# Designing a minibinder for ribosomal-protein-serine N-acetyltransferase

The target is ribosomal-protein-serine N-acetyltransferase from Salimicrobium.

Target sequence: MFVRKVDEKTELRLVEFFDAGELFEIVEEERHYLQTWLPWVENTREVQDMENAIRNFRRGYAEYESMTAVVLFQGKIVGVVSFNELDWKNRTTYIGYWLRREYQGRGIITKSVKSLITFAFSSFGMNKVIIRASVANETSRAVAERLGFTKEGVSRSGAHMNNRFIDQIIYGILKKNGNKFANSLAIIYNLR

Starting binder: EPDILRIERRGDDVRLRVRRGGKSLSFYLSSYLENEIRVTDRLRRRFDADTFFEVLERISNFLA

Co-folded model of the target and the binder:
């Protein structure tokens, strides 16, 4: 099962069905903030909606298509980080994230995203990591920029949310630029 | 047979051994061949996602 220690206070763990209640409470408490940037929040109205979302996340994980993890800070769920898409043919993955407003400004998401980039470049054989962010989402964009992502362009009308189409900035980082994240792994396939 | 998930140095080489649910794979890691693609492809074909991500975490920690 996916588990990854980020630092002494922060751990990432694969989302579980028993997280549905805690995750739904966070969405209810922070709905106005989260809904500004996260289109799925509008359709998350009951605990069952969160359970259905978790079922989909776990199916994607079982099929090697994605991995959605809760961010545990001192044992409490404070957000989510994910590989939203694992493209094994093109060796590319997309990272998505959100954090409770109360826990922002502490480096939690930046360290968690850095840990996932390290993981993707050290052992997945990924060549590229991508972050997409609304052009207006300064907080989300700052994570990619602090981590040294390149702005690759704008996806015009790249997302639909709050009855609007919004532009997204596409950020990319390549494994060859990732020497600061991970050591190289050399593997010989044993043909004996 | 017992389950195995081990990475260990064997002389100048590093060996990865995985055995779960009656299935097994073994890899030799080398500085001359970068083949994370083959490792991830072989693991995905043989094991479940829990084993896959656990093995990759062990590799990541070994390289840290």
């Amino acid at each position: 099962m996916f588990v990854r220690k980020v630092d002494e206070k922060t751990e990432l763990r694969l989302v579980e069905f028993f997280d549905a209640g805690e995750l739904f409470e966070i969405v209810e408490e922070e709905r106005h903030y989260l809904q500004t940037w996260l289109p799925w929040v509008e359709n998350t109205r009951e605990v069952q909606d969160m359970e259905n979302a978790i079922r989909n996340f776990r199916r994607g994980y079982a099929e090697y298509e994605s991995m959605t993890a809760v961010v545990l800070f001192q044992g409490k769920i404070v957000g989510v980080v994910s590989f939203n898409e694992l493209d094994w043919k093109n060796r590319t993955t997309y990272i998505g994230y959100w954090l409770r407003r109360e826990y922002q400004g502490r480096g939690i998401i930046t360290k968690s995203v850095k840990s996932l980039i390290t993981f993707a470049f050290s052992s997945f054989g990924m060549n590229k990591v991508i972050i997409r962010a609304s052009v207006a989402n300064e907080t989300s964009r700052a994570v990619a920029e602090r981590l040294g992502f390149t702005k690759e362009g704008v996806s015009r009308s790249g997302a639909h949310m709050n009855n609007r189409f919004i532009d997204q900035i596409i950020y990319g980082i390549l494994k060859k630029n990732g020497n600061k994240f991970a050591n190289s792994l050399a593997i010989i396939y044993n043909l004996r | 047979e017992p389950d195995i998930l081990r990475i260990e140095r064997r002389g100048d080489d590093v060996r990865l051994r995985v055995r779960r649910g009656g299935k097994s794979l073994s890899f030799y890691l080398s500085s001359y061949l970068e083949n994370e693609i083959r490792v991830t492809d072989r693991l995905r074909r043989r094991f479940d996602a829990d084993t896959f991500f656990e093995v990759l975490e062990r590799i990541s920690n070994f390289l840290a």

Every structure and binding outcome here comes from a computed prediction, not a measurement.

## The loop and helix 3

Design 1 makes the edit D48Y in the binder's loop before helix 3, where the backbone of D48 hydrogen-bonds to target Y64. After D48Y, is the binder predicted to bind more or less avidly?

Result: Far less avidly, the prediction says. The variant has no reliable placement on the target, so contacts cannot explain the loss, though a bulky ring may suit this loop poorly. The starting binder remains the current lead.

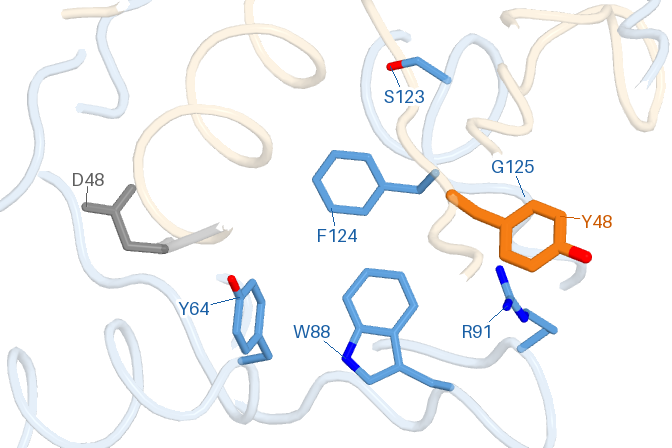
D48Y laid onto the earlier pose near target Y64 and W88, with the old side chain gray, the new one orange and target residues blue. Throughout, dashed lines are the polar contacts of just the one model drawn; the text counts only contacts that most of the models share.

Design 2 tries S60E in helix 3. Binder S60 hydrogen-bonds to target R4 and S122 and rests against F119. True or false: relative to the current lead, S60E would favor predicted binding?

Result: True, by a wide margin. E60 trades those contacts for a salt bridge with target R4, and this charge pairing probably drives the gain. The binder also shifts: its Y32 now bonds to the backbone of target S123, its F52 reaches target F124, and its L29 and E36 leave target L185. S60E is carried forward.

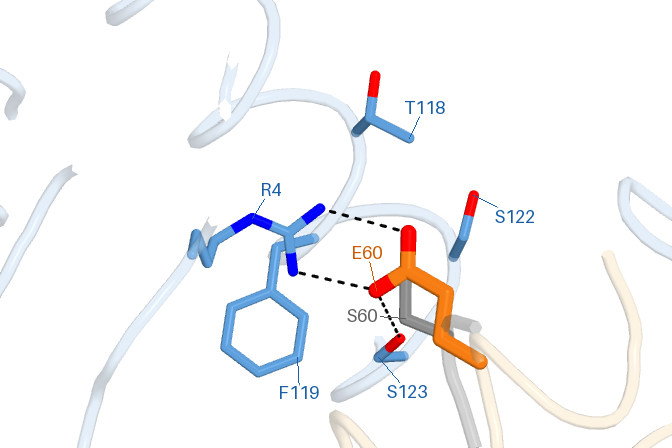
S60E with target R4, F119 and S122.

Design 3 makes L56F in helix 3, where the leucine lies against target F119, S123 and F124. In which direction does the predicted affinity move?

Result: Sharply downward. F56 touches the same residues, but the pose shifts and binder T40 loses its hydrogen bond to target R91. The larger, rigid ring may fit only by displacing the binder.

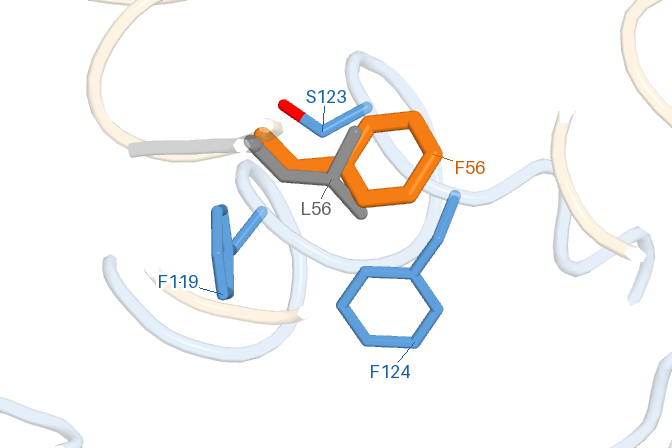
L56F with target F119, S123 and F124.

## Helix 2 and the neighboring aromatic surface

Design 4 combines R9L, T40V and F52W. Binder R9, in strand 1, bonds to the backbone of target L191 and touches R192. T40, in helix 2, bonds to target R91 and touches F124, while F52, in helix 3, sits against target Y64, W88 and F124. How is this variant predicted to fare against the current lead?

Result: It fares far worse, with no dependable bound arrangement. Lost hydrogen bonds or crowding by tryptophan could be responsible, but the edits cannot be separated.

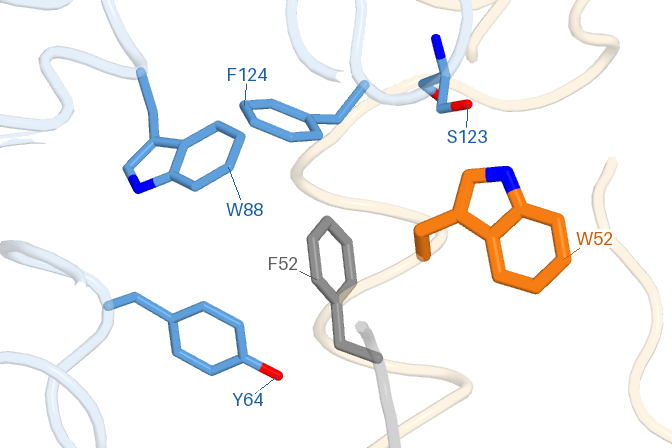
F52W laid onto the earlier pose, with target Y64, W88 and F124.

Design 5 tries F53I in helix 3. The phenylalanine nestles among target F2, Y61, F119 and F124. What consequence does F53I have for modelled binding?

Result: Modelled binding becomes much weaker, and the binder's position is uncertain. In this sequence, the smaller isoleucine may leave too little hydrophobic contact with the aromatic patch.

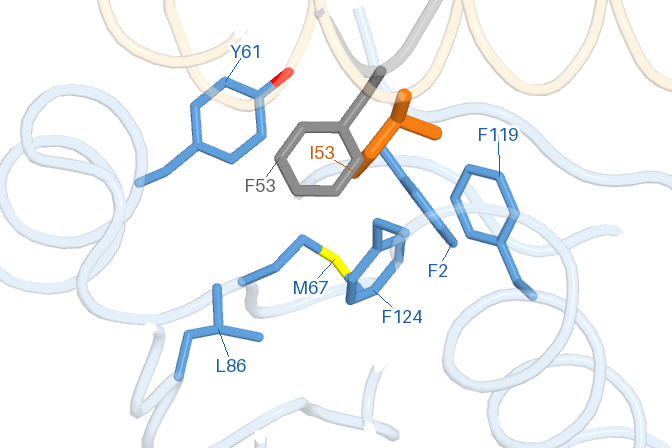
F53I laid onto the earlier pose, with target F2, Y61, F119 and F124.

Design 6 combines V14G, L29V and R44F. Binder V14, in strand 2, has no lasting target contact, L29 in helix 1 grazes target I188, and R44 in helix 2 lies along target Y64 and W88. Is the variant expected to bind more or less avidly?

Result: Much less avidly, as modelled. No trustworthy complex emerges to show why. Glycine might destabilize the strand, but either other edit could also be at fault.

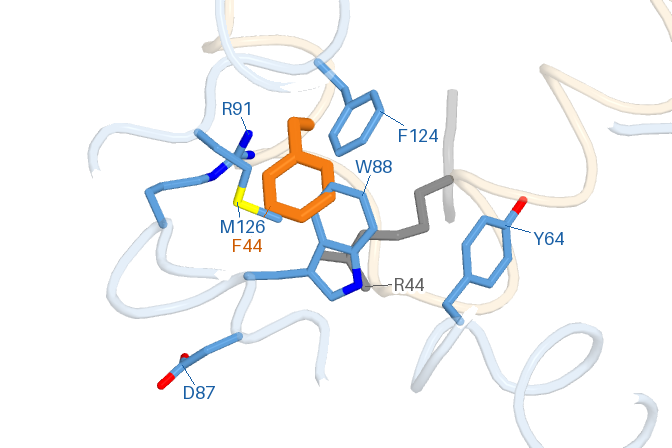
R44F laid onto the earlier pose, with target Y64, W88 and R91.

Design 7 makes E36A and I37A in helix 2, plus D48S in the loop. Binder E36 forms a salt bridge with target K175, I37 touches target R91 and bonds to it through the backbone, and D48 makes its backbone bond to target Y64. True or false: these edits would favor predicted binding?

Result: True. The salt bridge goes, and A36 only brushes target S123, F124 and G125. A37 still touches target R91, without the hydrogen bond, S48 keeps the loop's bond, and binder V14 gains contact with target L191. These contacts do not clearly explain the gain or single out an edit. All three enter the current lead.

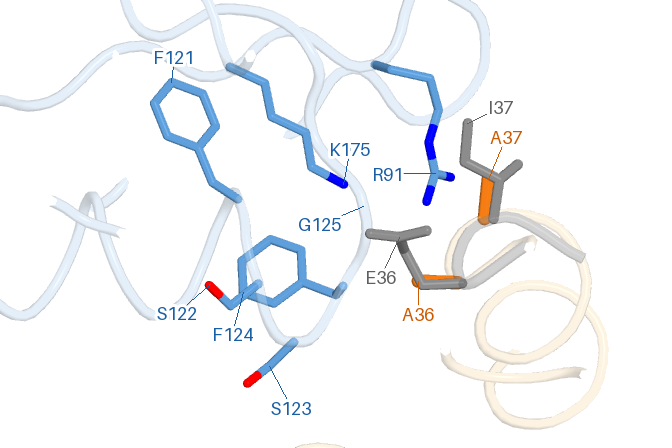
E36A and I37A with target R91, G125 and K175.

Design 8 combines K23R, Y32F, T40S and A64S. Binder K23, in strand 3, and the terminal A64 have no consistent target contact. Y32, in helix 1, touches target S123 and bonds to its backbone, while T40 rests on target F124. Which way does the predicted affinity move?

Result: Nowhere much, so the current lead stays. Lacking a hydroxyl, F32 loses its bond but still touches target S123. S40 bonds to target R91 and the F124 backbone, S64 grazes target I188, and R23 stays clear. Small gains and losses may cancel.

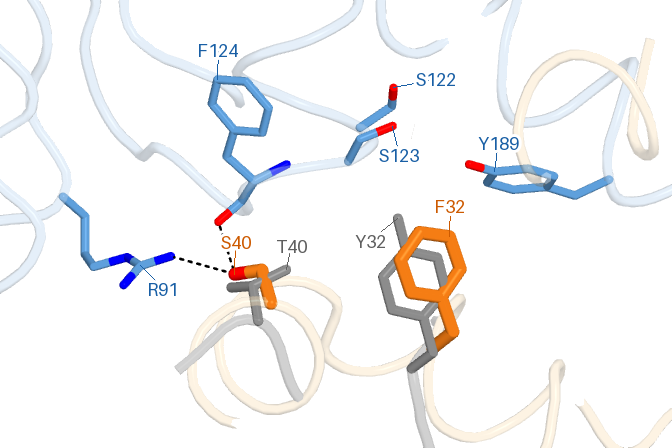
T40S and Y32F with target R91, S123 and F124.

## The middle of helix 3

Design 9 makes S48D, F53M and E57L. Binder S48 holds the backbone bond to target Y64, F53 occupies the aromatic patch, and E57 just reaches target V3. How does this variant compare with the current lead in the prediction?

Result: It fares about equally and is not kept. D48 and M53 preserve their positions' contacts, and L57 settles against target F2 and F119. Elsewhere, binder L29 and L33 meet target Y189, while D50 lets go of target M1. Flexible methionine seems an adequate substitute for the ring in this company.

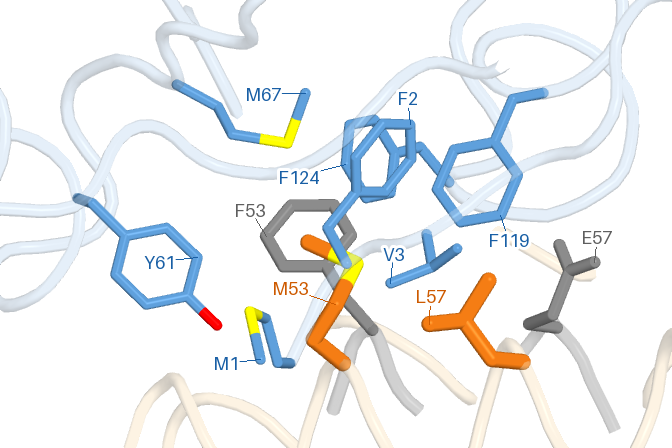
F53M and E57L with target F2, Y61, F119 and F124.

Design 10 applies F53I alone to the current lead, which now carries E36A, I37A and D48S. Binder F53 still contacts target F2, Y61, F119 and F124. What does the edit do to predicted binding?

Result: Predicted binding again becomes much weaker, without a well-defined complex. The helix 2 and loop edits apparently do not make up for the missing ring.

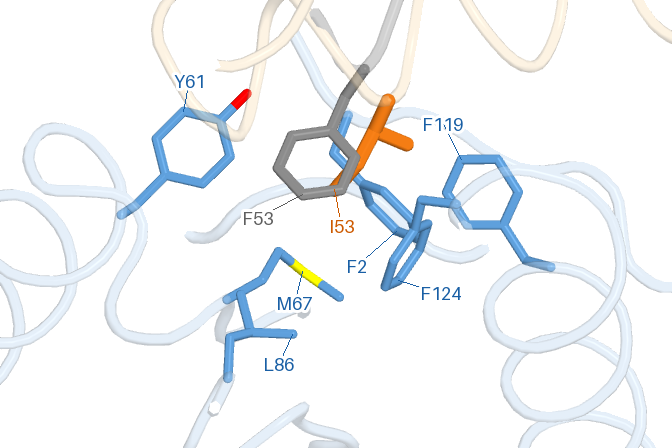
F53I laid onto the earlier pose, among target F2, Y61, M67, F119 and F124.

Design 11 combines L16V, S31E, F53I and E57L. Binder L16, in strand 2, and S31, in helix 1, make no persistent target contact. F53 sits in the aromatic patch, and E57 skims target V3. Is the variant predicted to bind more or less avidly?

Result: More avidly, by the prediction, and all four edits join the current lead. I53 touches the same aromatic residues as F53, and L57 leans on target F119, while V16 and E31 stay off the interface. Binder A49 and L63 gain contact with target A62 and Y189, respectively.

Since F53I alone harms the same lead, its companions make the difference. E57L is the likeliest helper, adding hydrophobic surface one helical turn away, but no design isolates it.

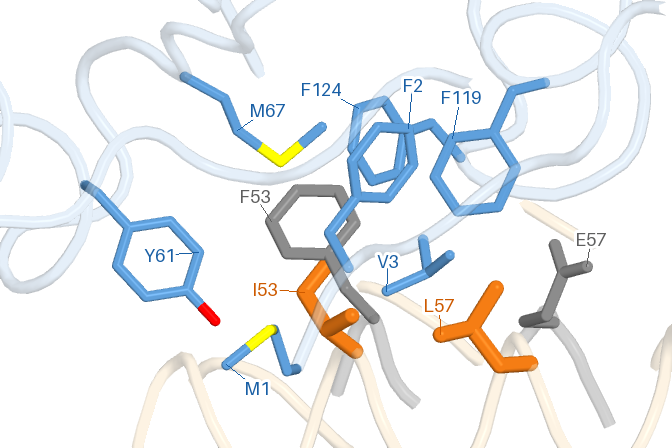
F53I and E57L with target F2, Y61, F119 and F124.

## Around target Y64 and the target's C-terminal end

Design 12 makes L33F, S48F and L57T. Binder L33, in helix 1, lightly touches target A186 and L191, the S48 backbone bonds to target Y64, and L57 rests on target F119. True or false: these edits would favor modelled binding?

Result: False; they are predicted to disfavor it. F33 gains contact with target L185 and Y189, and F48 keeps the backbone bond, but both T57 and neighboring L56 lose target F119. Uncovering that ring is a plausible cause, though the other edits may contribute.

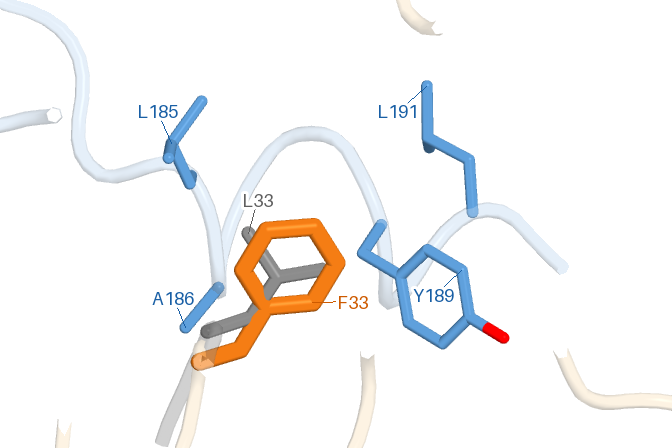
L33F with target L185, A186, Y189 and L191.

Design 13 tries F52L. The binder's ring spans target Y64, W88 and F124. In which direction does the computed affinity move?

Result: Downward. L52 reaches only target Y64, and binder T40 loses its bond to target R91. Leucine appears too small to bridge these aromatic side chains.

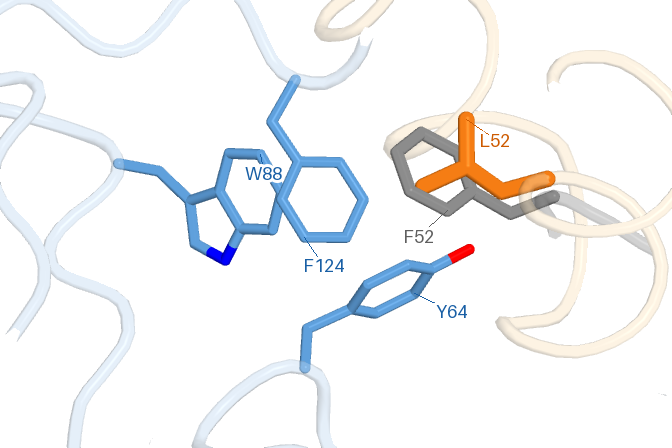
F52L with target Y64, W88 and F124.

Design 14 combines A36H, A49P, F52V and E60K. Binder A36 brushes target S122, S123 and G125. A49, starting helix 3, fits against target Y61, A62 and Y64, with backbone bonds to both tyrosines. F52 spans its aromatic partners, and E60 pairs with target R4. How is this variant expected to fare against the current lead?

Result: It fares far worse and finds no convincing placement. No single edit can be blamed, but lysine could repel target R4, valine shortens the reach of position 52, and proline removes a backbone hydrogen-bond donor.

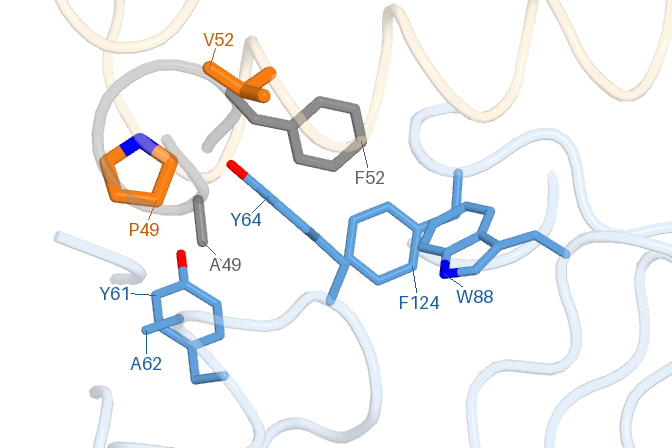
A49P and F52V with target Y61, A62, Y64 and W88.

Design 15 makes F62M near the end of helix 3, where the ring makes only glancing contact with target Y189. What consequence does this have for predicted binding?

Result: Essentially none, and the edit is not kept. M62 meets target L191 while binder L63 loses target Y189, perhaps an even trade at the rim of the interface.

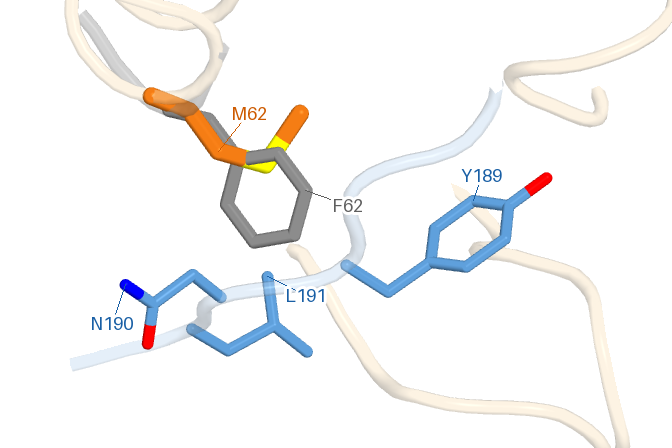
F62M with target Y189, N190 and L191.

Design 16 tries S48I in the loop, where the serine's backbone bonds to target Y64. Is the binder predicted to bind more or less avidly?

Result: Far less avidly, according to the model, with no settled complex to inspect. A bulky, hydrophobic side chain may make the loop's binding shape less favorable. That would fit the losses with tyrosine and, alongside other edits, phenylalanine.

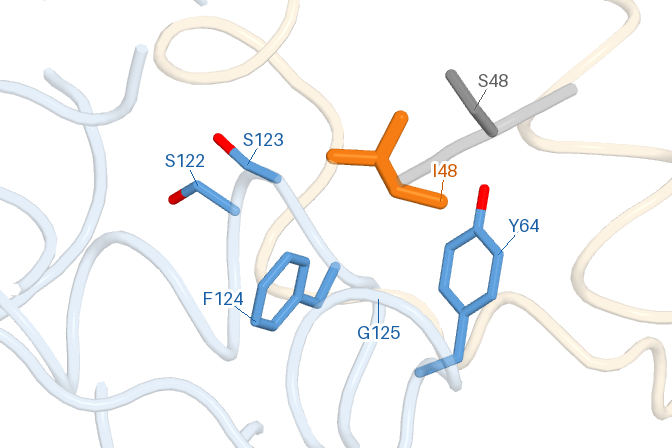
S48I laid onto the earlier pose, with target Y64, S123 and F124.

## What this target wants from a binder

The best overall is design 11, which carries L16V, S31E, E36A, I37A, D48S, F53I, E57L and S60E. Its interface is modelled with confidence, and its predicted binding is far better than the starting binder's.

Final sequence: EPDILRIERRGDDVRVRVRRGGKSLSFYLSEYLENAARVTDRLRRRFSADTFIEVLLRIENFLA

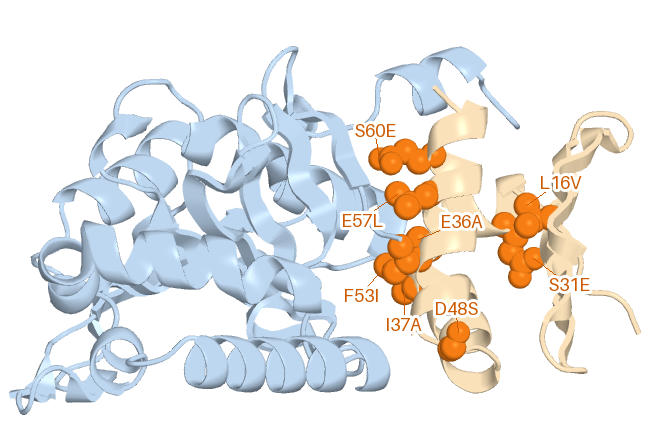
The whole final complex, with the target pale blue, the binder pale orange and side chains that differ from the start as orange spheres.

The predictions favor a hydrophobic face on helix 3, sized to the target's aromatic surface. That means phenylalanine at binder position 52 to span target Y64, W88 and F124, and leucines at 56 and 57 to cover target F119. Position 53 needs a hydrophobic side chain against target F2, Y61, F119 and F124. Phenylalanine serves, while isoleucine and methionine hold up only in combinations that include L57.

Around this core, the predictions favor glutamate at 60 to pair with target R4, and a small polar residue, serine or aspartate, at 48. The best design also keeps backbone bonds from binder residues 47 to 49 to target Y64, and holds target R91 with A37, T40 and D41.

They argue against bulky hydrophobic residues at 48, phenylalanine at 56, leucine at 52 and F53I on its own. Proline at 49, threonine at 57 and lysine at 60 are also suspect, though each appears only alongside other edits.